Designing a minibinder for a STAS/SEC14 domain protein

A phenylalanine stands out from one helix of the target, offering a binder a broad aromatic face. The target is a STAS/SEC14 domain-containing protein from Leeuwenhoekiella, possibly just one domain of it, and the binder is a three-helix design of 69 residues. All structures and binding outcomes here are computed predictions, not assay results.

Target sequence: MGLRFFELGDKVLGFVATSKVNEQILEEVHEELEKRLKQHDKIRVYCENASGLPMSFKATMEDLLFKMKYKDRFEKIAIVSDTYSDKLRTKAECTFVRSQCHFFKCHNRTEALQWVSS

Starting binder: NSDEEKEKKKRERVKILKEVIKSVIDQSGVDLSEERKELEKITDDDDVNDSFKRLEKIFEKVQKKILAN

That phenylalanine is target F57, initially covered by binder L17, L55, E56 and F59. The binder's first helix also runs across target M61, L64, L65, A92 and F96, while its third reaches target P54 and Y84. Edits are always to the binder, and each mutant is made from the running best.

1. Relative to the running best, is S28A+E56R a tighter or a looser binder? Prediction: much looser. Binder S28, in a loop, only grazes target Y84 and L88, while E56, on helix 3, rests against target F57. The mutant has no reliable pose. Reversing the charge near target K58 may cause repulsion.

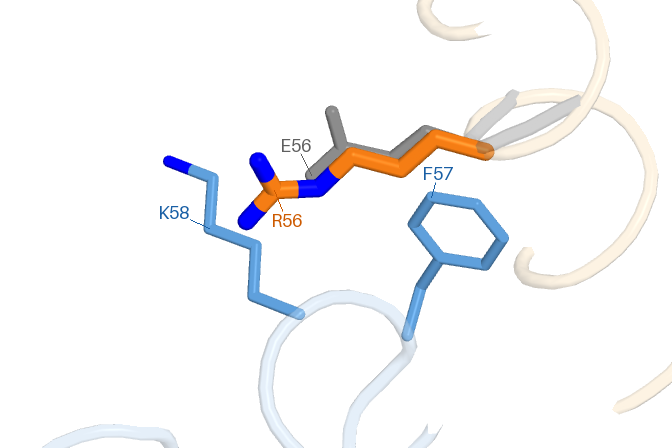
E56R laid onto the earlier pose near target F57 and K58, with the old side chain gray, the new one orange and target residues blue. Dashes in these pictures mark polar contacts in a single prediction; some don't hold up in repeat predictions, and the text doesn't count them.

2. Suppose E12S+E56R were present. Would the binder become poorer? Prediction: yes, far poorer. Binder E12, on helix 1, has no lasting target contact, and again no pose is dependable. Suspicion falls on the shared E56R, though it is never tested alone.

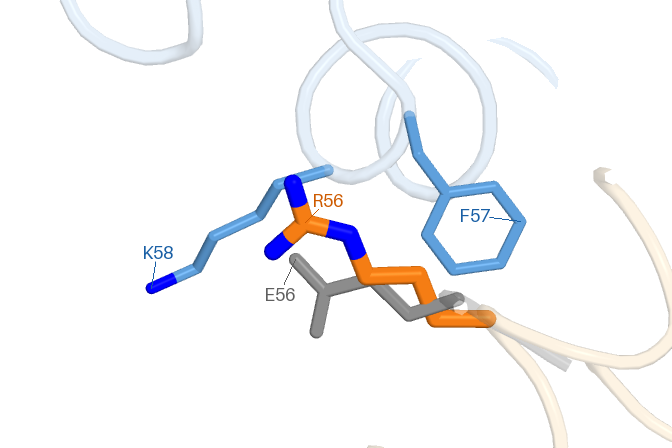
E56R beside target F57 and K58.

3. Does L17V+S28N+L55F make the binder stick better? Prediction: no, much worse. Binder L17, on helix 1, lies against target F57 and M61, and L55, on helix 3, against F57. Reshaping both may spoil the fit around that ring, but the mutant cannot be placed with confidence, and the loop edit could contribute.

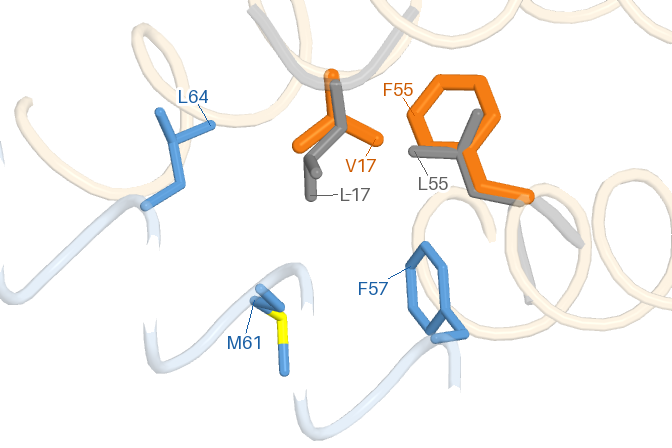
L17V and L55F laid onto the earlier pose near target F57, M61 and L64.

4. Is F59L+I66Y a stronger binder? Prediction: no, far weaker. On helix 3, binder F59 meets target F57 and I66 meets target Y84. One edit removes an aromatic partner and the other adds bulk; either could explain why no convincing pose emerges.

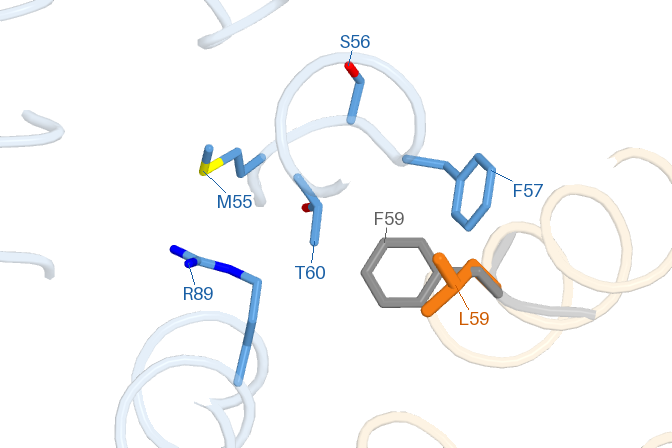
F59L laid onto the earlier pose near target S56, F57 and T60.

5. Does L17A+E19K lose affinity? Prediction: no, it gains affinity. On helix 1, alanine keeps leucine's contacts with target F57 and M61, and lysine, like glutamate, lies against target F96. Binder I16 gains M61, F52 gains F57 and E56 gains K58, while V20 loses A92 and E93, and V24 loses R89. The smaller alanine may let the helices settle differently, though the edits are not separated. This mutant becomes the running best.

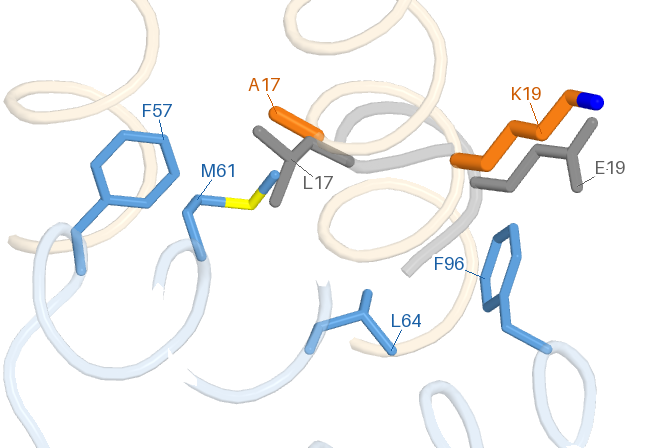
L17A and E19K with target F57, M61, L64 and F96.

6. Is A17V+V24W+F52L tighter or looser than the running best? Prediction: looser. Binder V17 keeps alanine's partners, and W24, on helix 1, adds target S85 and R89 to L88. However, L52 on helix 3 only brushes target F57 and M61, which phenylalanine covered. Binder F59 gains neighbors, but I16 loses M61 and F96, and Q63 loses its hydrogen bond to S85. The new contacts apparently cannot repay those losses.

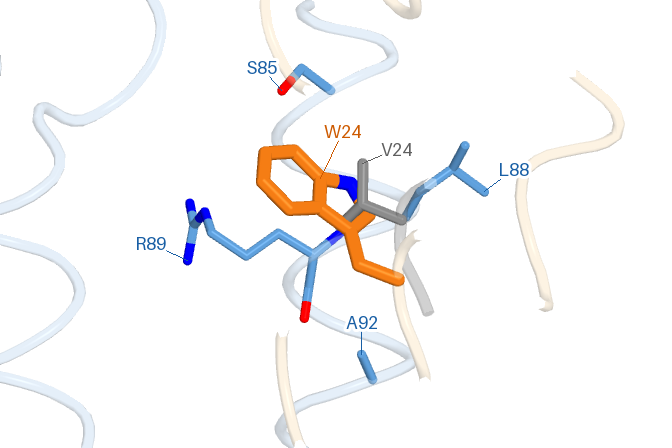
V24W among target S85, L88, R89 and A92.

7. With V20H+G29I present, would the binder be poorer? Prediction: no, better. Binder V20 touches only target F96, whereas histidine also reaches T60, L64, R89 and A92, its ring plausibly suiting this partly polar hollow. In the loop, glycine has no steady partner, but I29 lies against target Y84 and makes a backbone hydrogen bond to it. Either edit could offset the contacts lost by binder L55, E56 and Q63. Both join the running best.

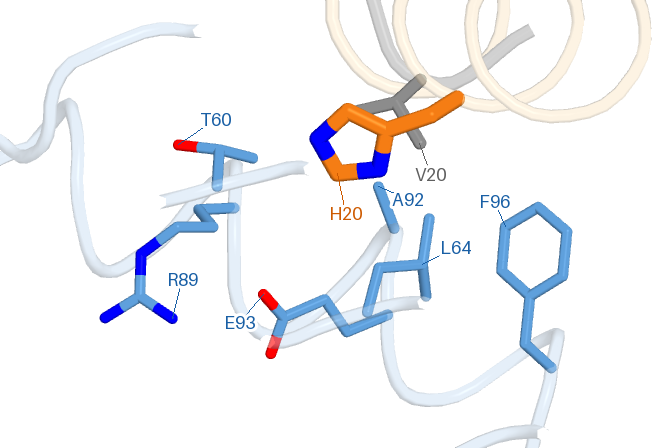
V20H among target T60, L64, R89, A92 and F96.

8. Does E56K+F59L+L67F improve binding? Prediction: no, it makes binding much worse. On helix 3, binder E56 touches target F57, F59 spans S56, F57 and T60, and L67 meets P54. No trustworthy pose remains. A positive charge at 56 and leucine at 59 both recall earlier losses, but neither is isolated.

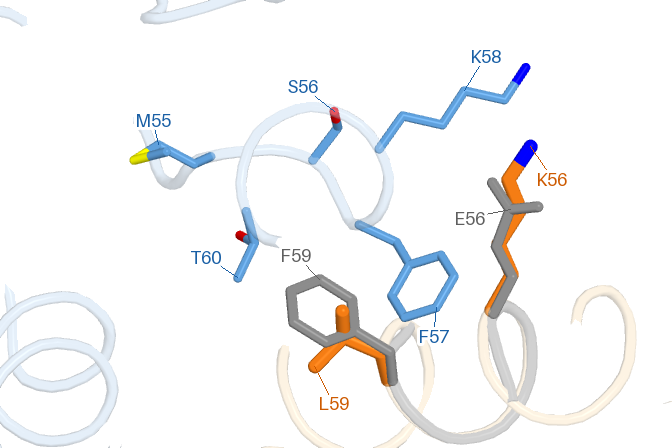
F59L and E56K laid onto the earlier pose near target S56, F57, K58 and T60.

9. Is I21V+Q63E a stronger binder? Prediction: no, far weaker. Binder V21, on helix 1, meets target F57 more fully than isoleucine does, though A17 loses that contact. On helix 3, E63 hydrogen-bonds to target S85 but gives up glutamine's contact with P54 and its hydrogen bond to the M55 backbone. Glutamine's amide can donate a hydrogen bond and charged glutamate cannot, which may explain the loss.

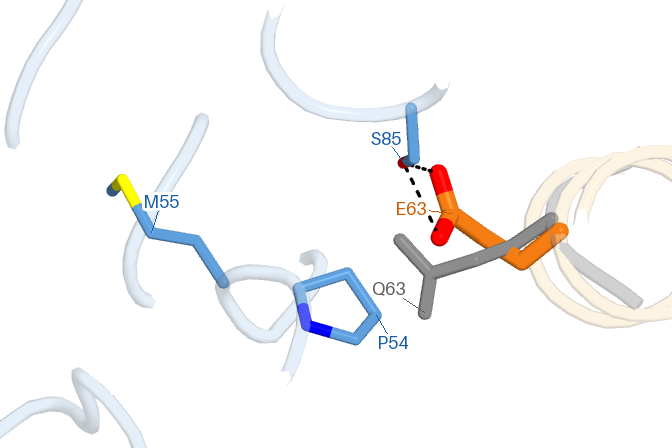
Q63E with target P54, M55 and S85.

10. Does S23I+R36K+D45K lose affinity? Prediction: no, it gains. Binder S23, on helix 1, touches target A92, and isoleucine extends to T95 as well. Binder L55 regains F57, while H20 loses T60. Positions 36, on helix 2, and 45, in a loop, stay clear of the target, so added nonpolar packing at 23 is a likely but unproven cause. All three edits enter the running best.

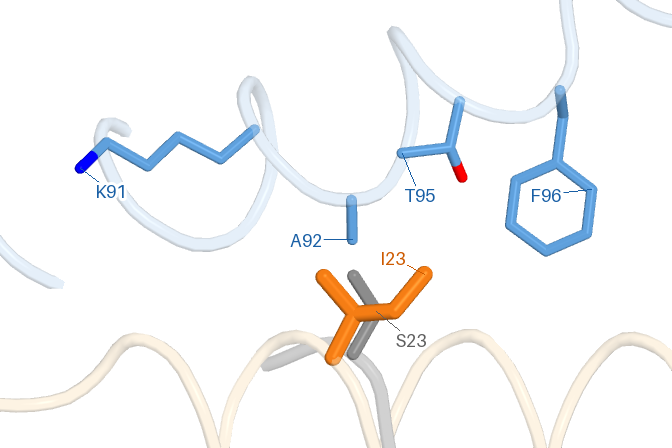
S23I beside target K91, A92, T95 and F96.

11. Against the running best, is R13E+E40L tighter or looser? Prediction: much looser. Binder R13, on helix 1, lies along target L65, and E40, on helix 2, has no regular partner on the target. With no credible pose, the contacts cannot say which edit matters.

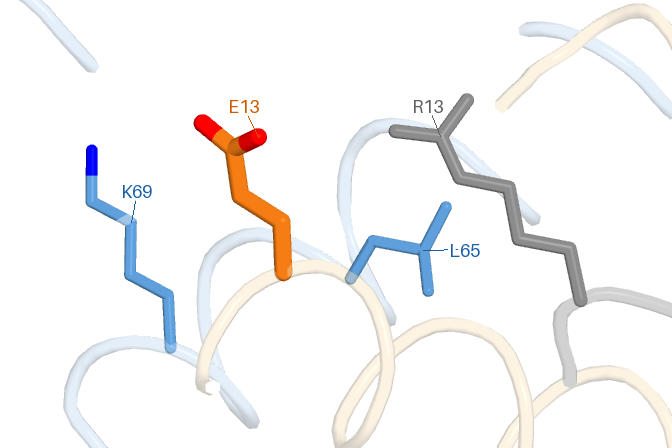
R13E laid onto the earlier pose near target L65 and K69.

12. Suppose R13E+I23D were present. Would binding be poorer? Prediction: yes, far poorer. Alongside the charge reversal at 13, aspartate replaces the isoleucine covering target A92 and T95, and no reliable pose is found. Burying a carboxylate on that largely nonpolar patch is probably costly.

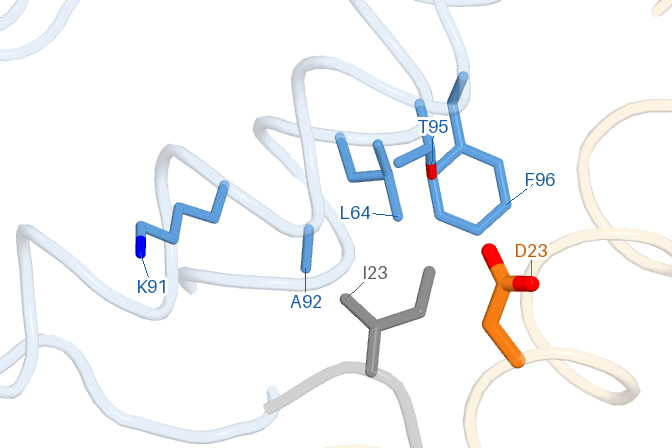
I23D laid onto the earlier pose near target A92, T95 and F96.

13. Does Q27D+S51I make the binder stick better? Prediction: no, binding stays roughly where it is. Binder Q27, on helix 1, rests on target K91, while the shorter aspartate just skims Y84, L88 and K91. Position 51, on helix 3, has no steady contact either way. The running best stands.

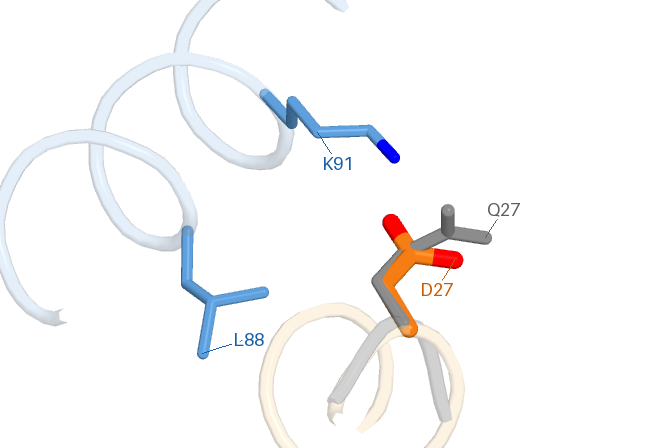
Q27D near target L88 and K91.

14. Is N1M+E4A a stronger binder? Prediction: no, much weaker. Neither position, at the binder's N-terminal end, holds the target before or after. Binder R13 gains a salt bridge to target E62 and H20 regains T60, while L55 loses F57 and F59 loses S56. These shifts do not explain so large a drop.

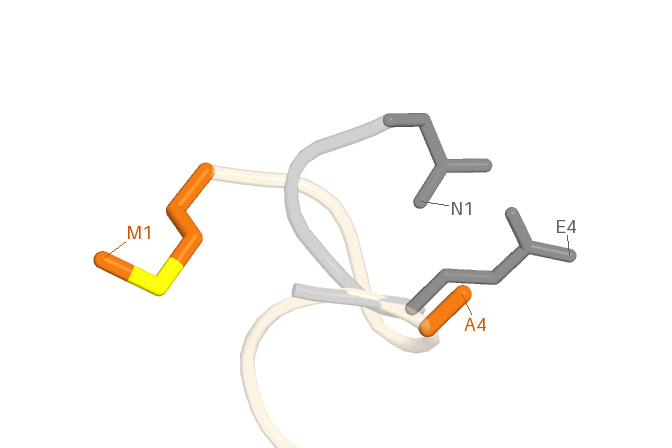
N1M and E4A, with the old binder laid onto the new pose and no target residue close enough to draw.

15. Does I29A+F59W lose affinity? Prediction: yes, a great deal. Binder A29 keeps the backbone hydrogen bond to target Y84 but loses isoleucine's packing there. W59 retains target F57 but not S56 or T60, and binder Q63 lets go of P54 and M55. Tryptophan may be too bulky here, and alanine too small for Y84.

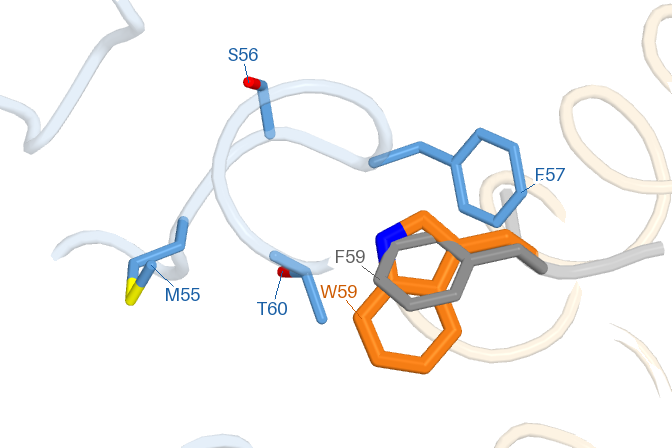
F59W with target M55, S56, F57 and T60.

16. Is R13E+Q27D a tighter or a looser binder? Prediction: neither; affinity about matches the running best, which is kept. Binder E13 lies against target L65 as arginine does, and D27 turns a packing contact with target K91 into a salt bridge. R13E can therefore be tolerated, which points toward its partner edits in mutants 11 and 12.

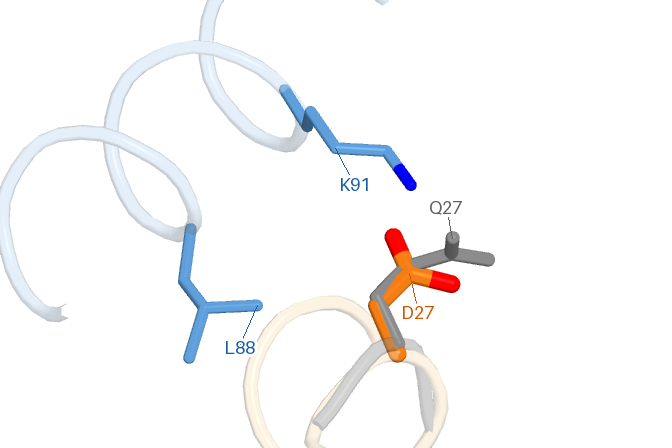
Q27D with target L88 and K91.

17. Would K6R+K15R+Q27D make a poorer binder? Prediction: no, about as good as before. Binder positions 6 and 15, on helix 1, keep their charge and stay off the target. D27 again pairs with target K91, but an exposed salt bridge competes with water and may add little. The running best is unchanged.

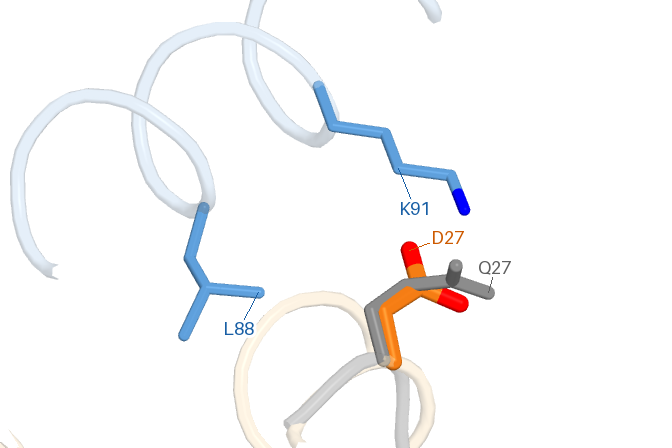
Q27D beside target K91 and L88.

18. Does N1M+R13E+E40L help the binder stick? Prediction: no, binding is much worse. Of these positions only 13 touches the target, at L65, yet the mutant has no dependable pose. N1M and E40L each appear in an earlier large loss, and interface contacts do not explain why.

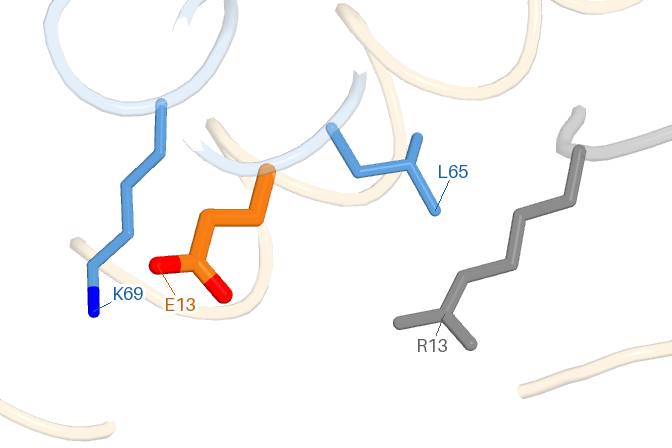
R13E laid onto the earlier pose beside target L65 and K69.

The overall best is mutant 10, carrying L17A+E19K+V20H+S23I+G29I+R36K+D45K. It is predicted to bind far better than the start, with a confidently modelled interface.

Final binder: NSDEEKEKKKRERVKIAKKHIKIVIDQSIVDLSEEKKELEKITDKDDVNDSFKRLEKIFEKVQKKILAN

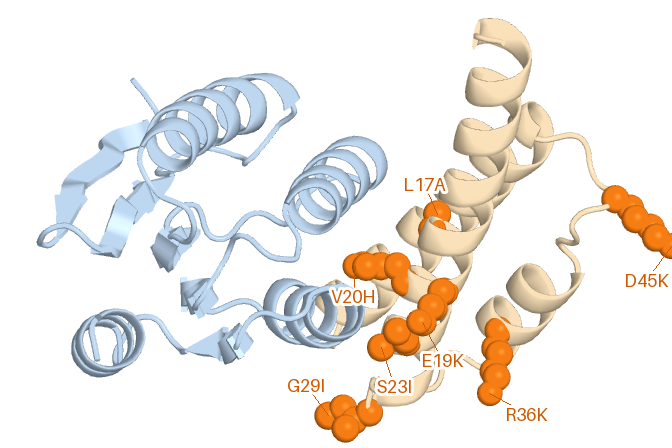
The final complex, with the target pale blue, the binder pale orange and side chains that differ from the start as orange spheres.

What does this target want? Because the edits come in groups, single-position preferences are inferences. The predictions favor surrounding target F57 with a small alanine at binder 17, phenylalanines at 52 and 59, leucine at 55 and glutamate at 56. Along helix 1, they favor I16 against the target's nonpolar M61, L64, M68 and F96, with K19 beside F96, H20 between L64, R89, A92 and F96, I23 over A92 and T95, and V24 on L88. Binder I29 and I66 supply nonpolar cover for target Y84, while Q63 offers a neutral amide to the M55 backbone and S85, and L67 covers P54.

Binder positions 13 and 27 appear more flexible. The predictions argue against a positive charge at 56, acids at 23 or 63, and leucine or tryptophan at 59. They also favor caution away from the interface, since mutants carrying N1M or E40L are all predicted to bind far worse.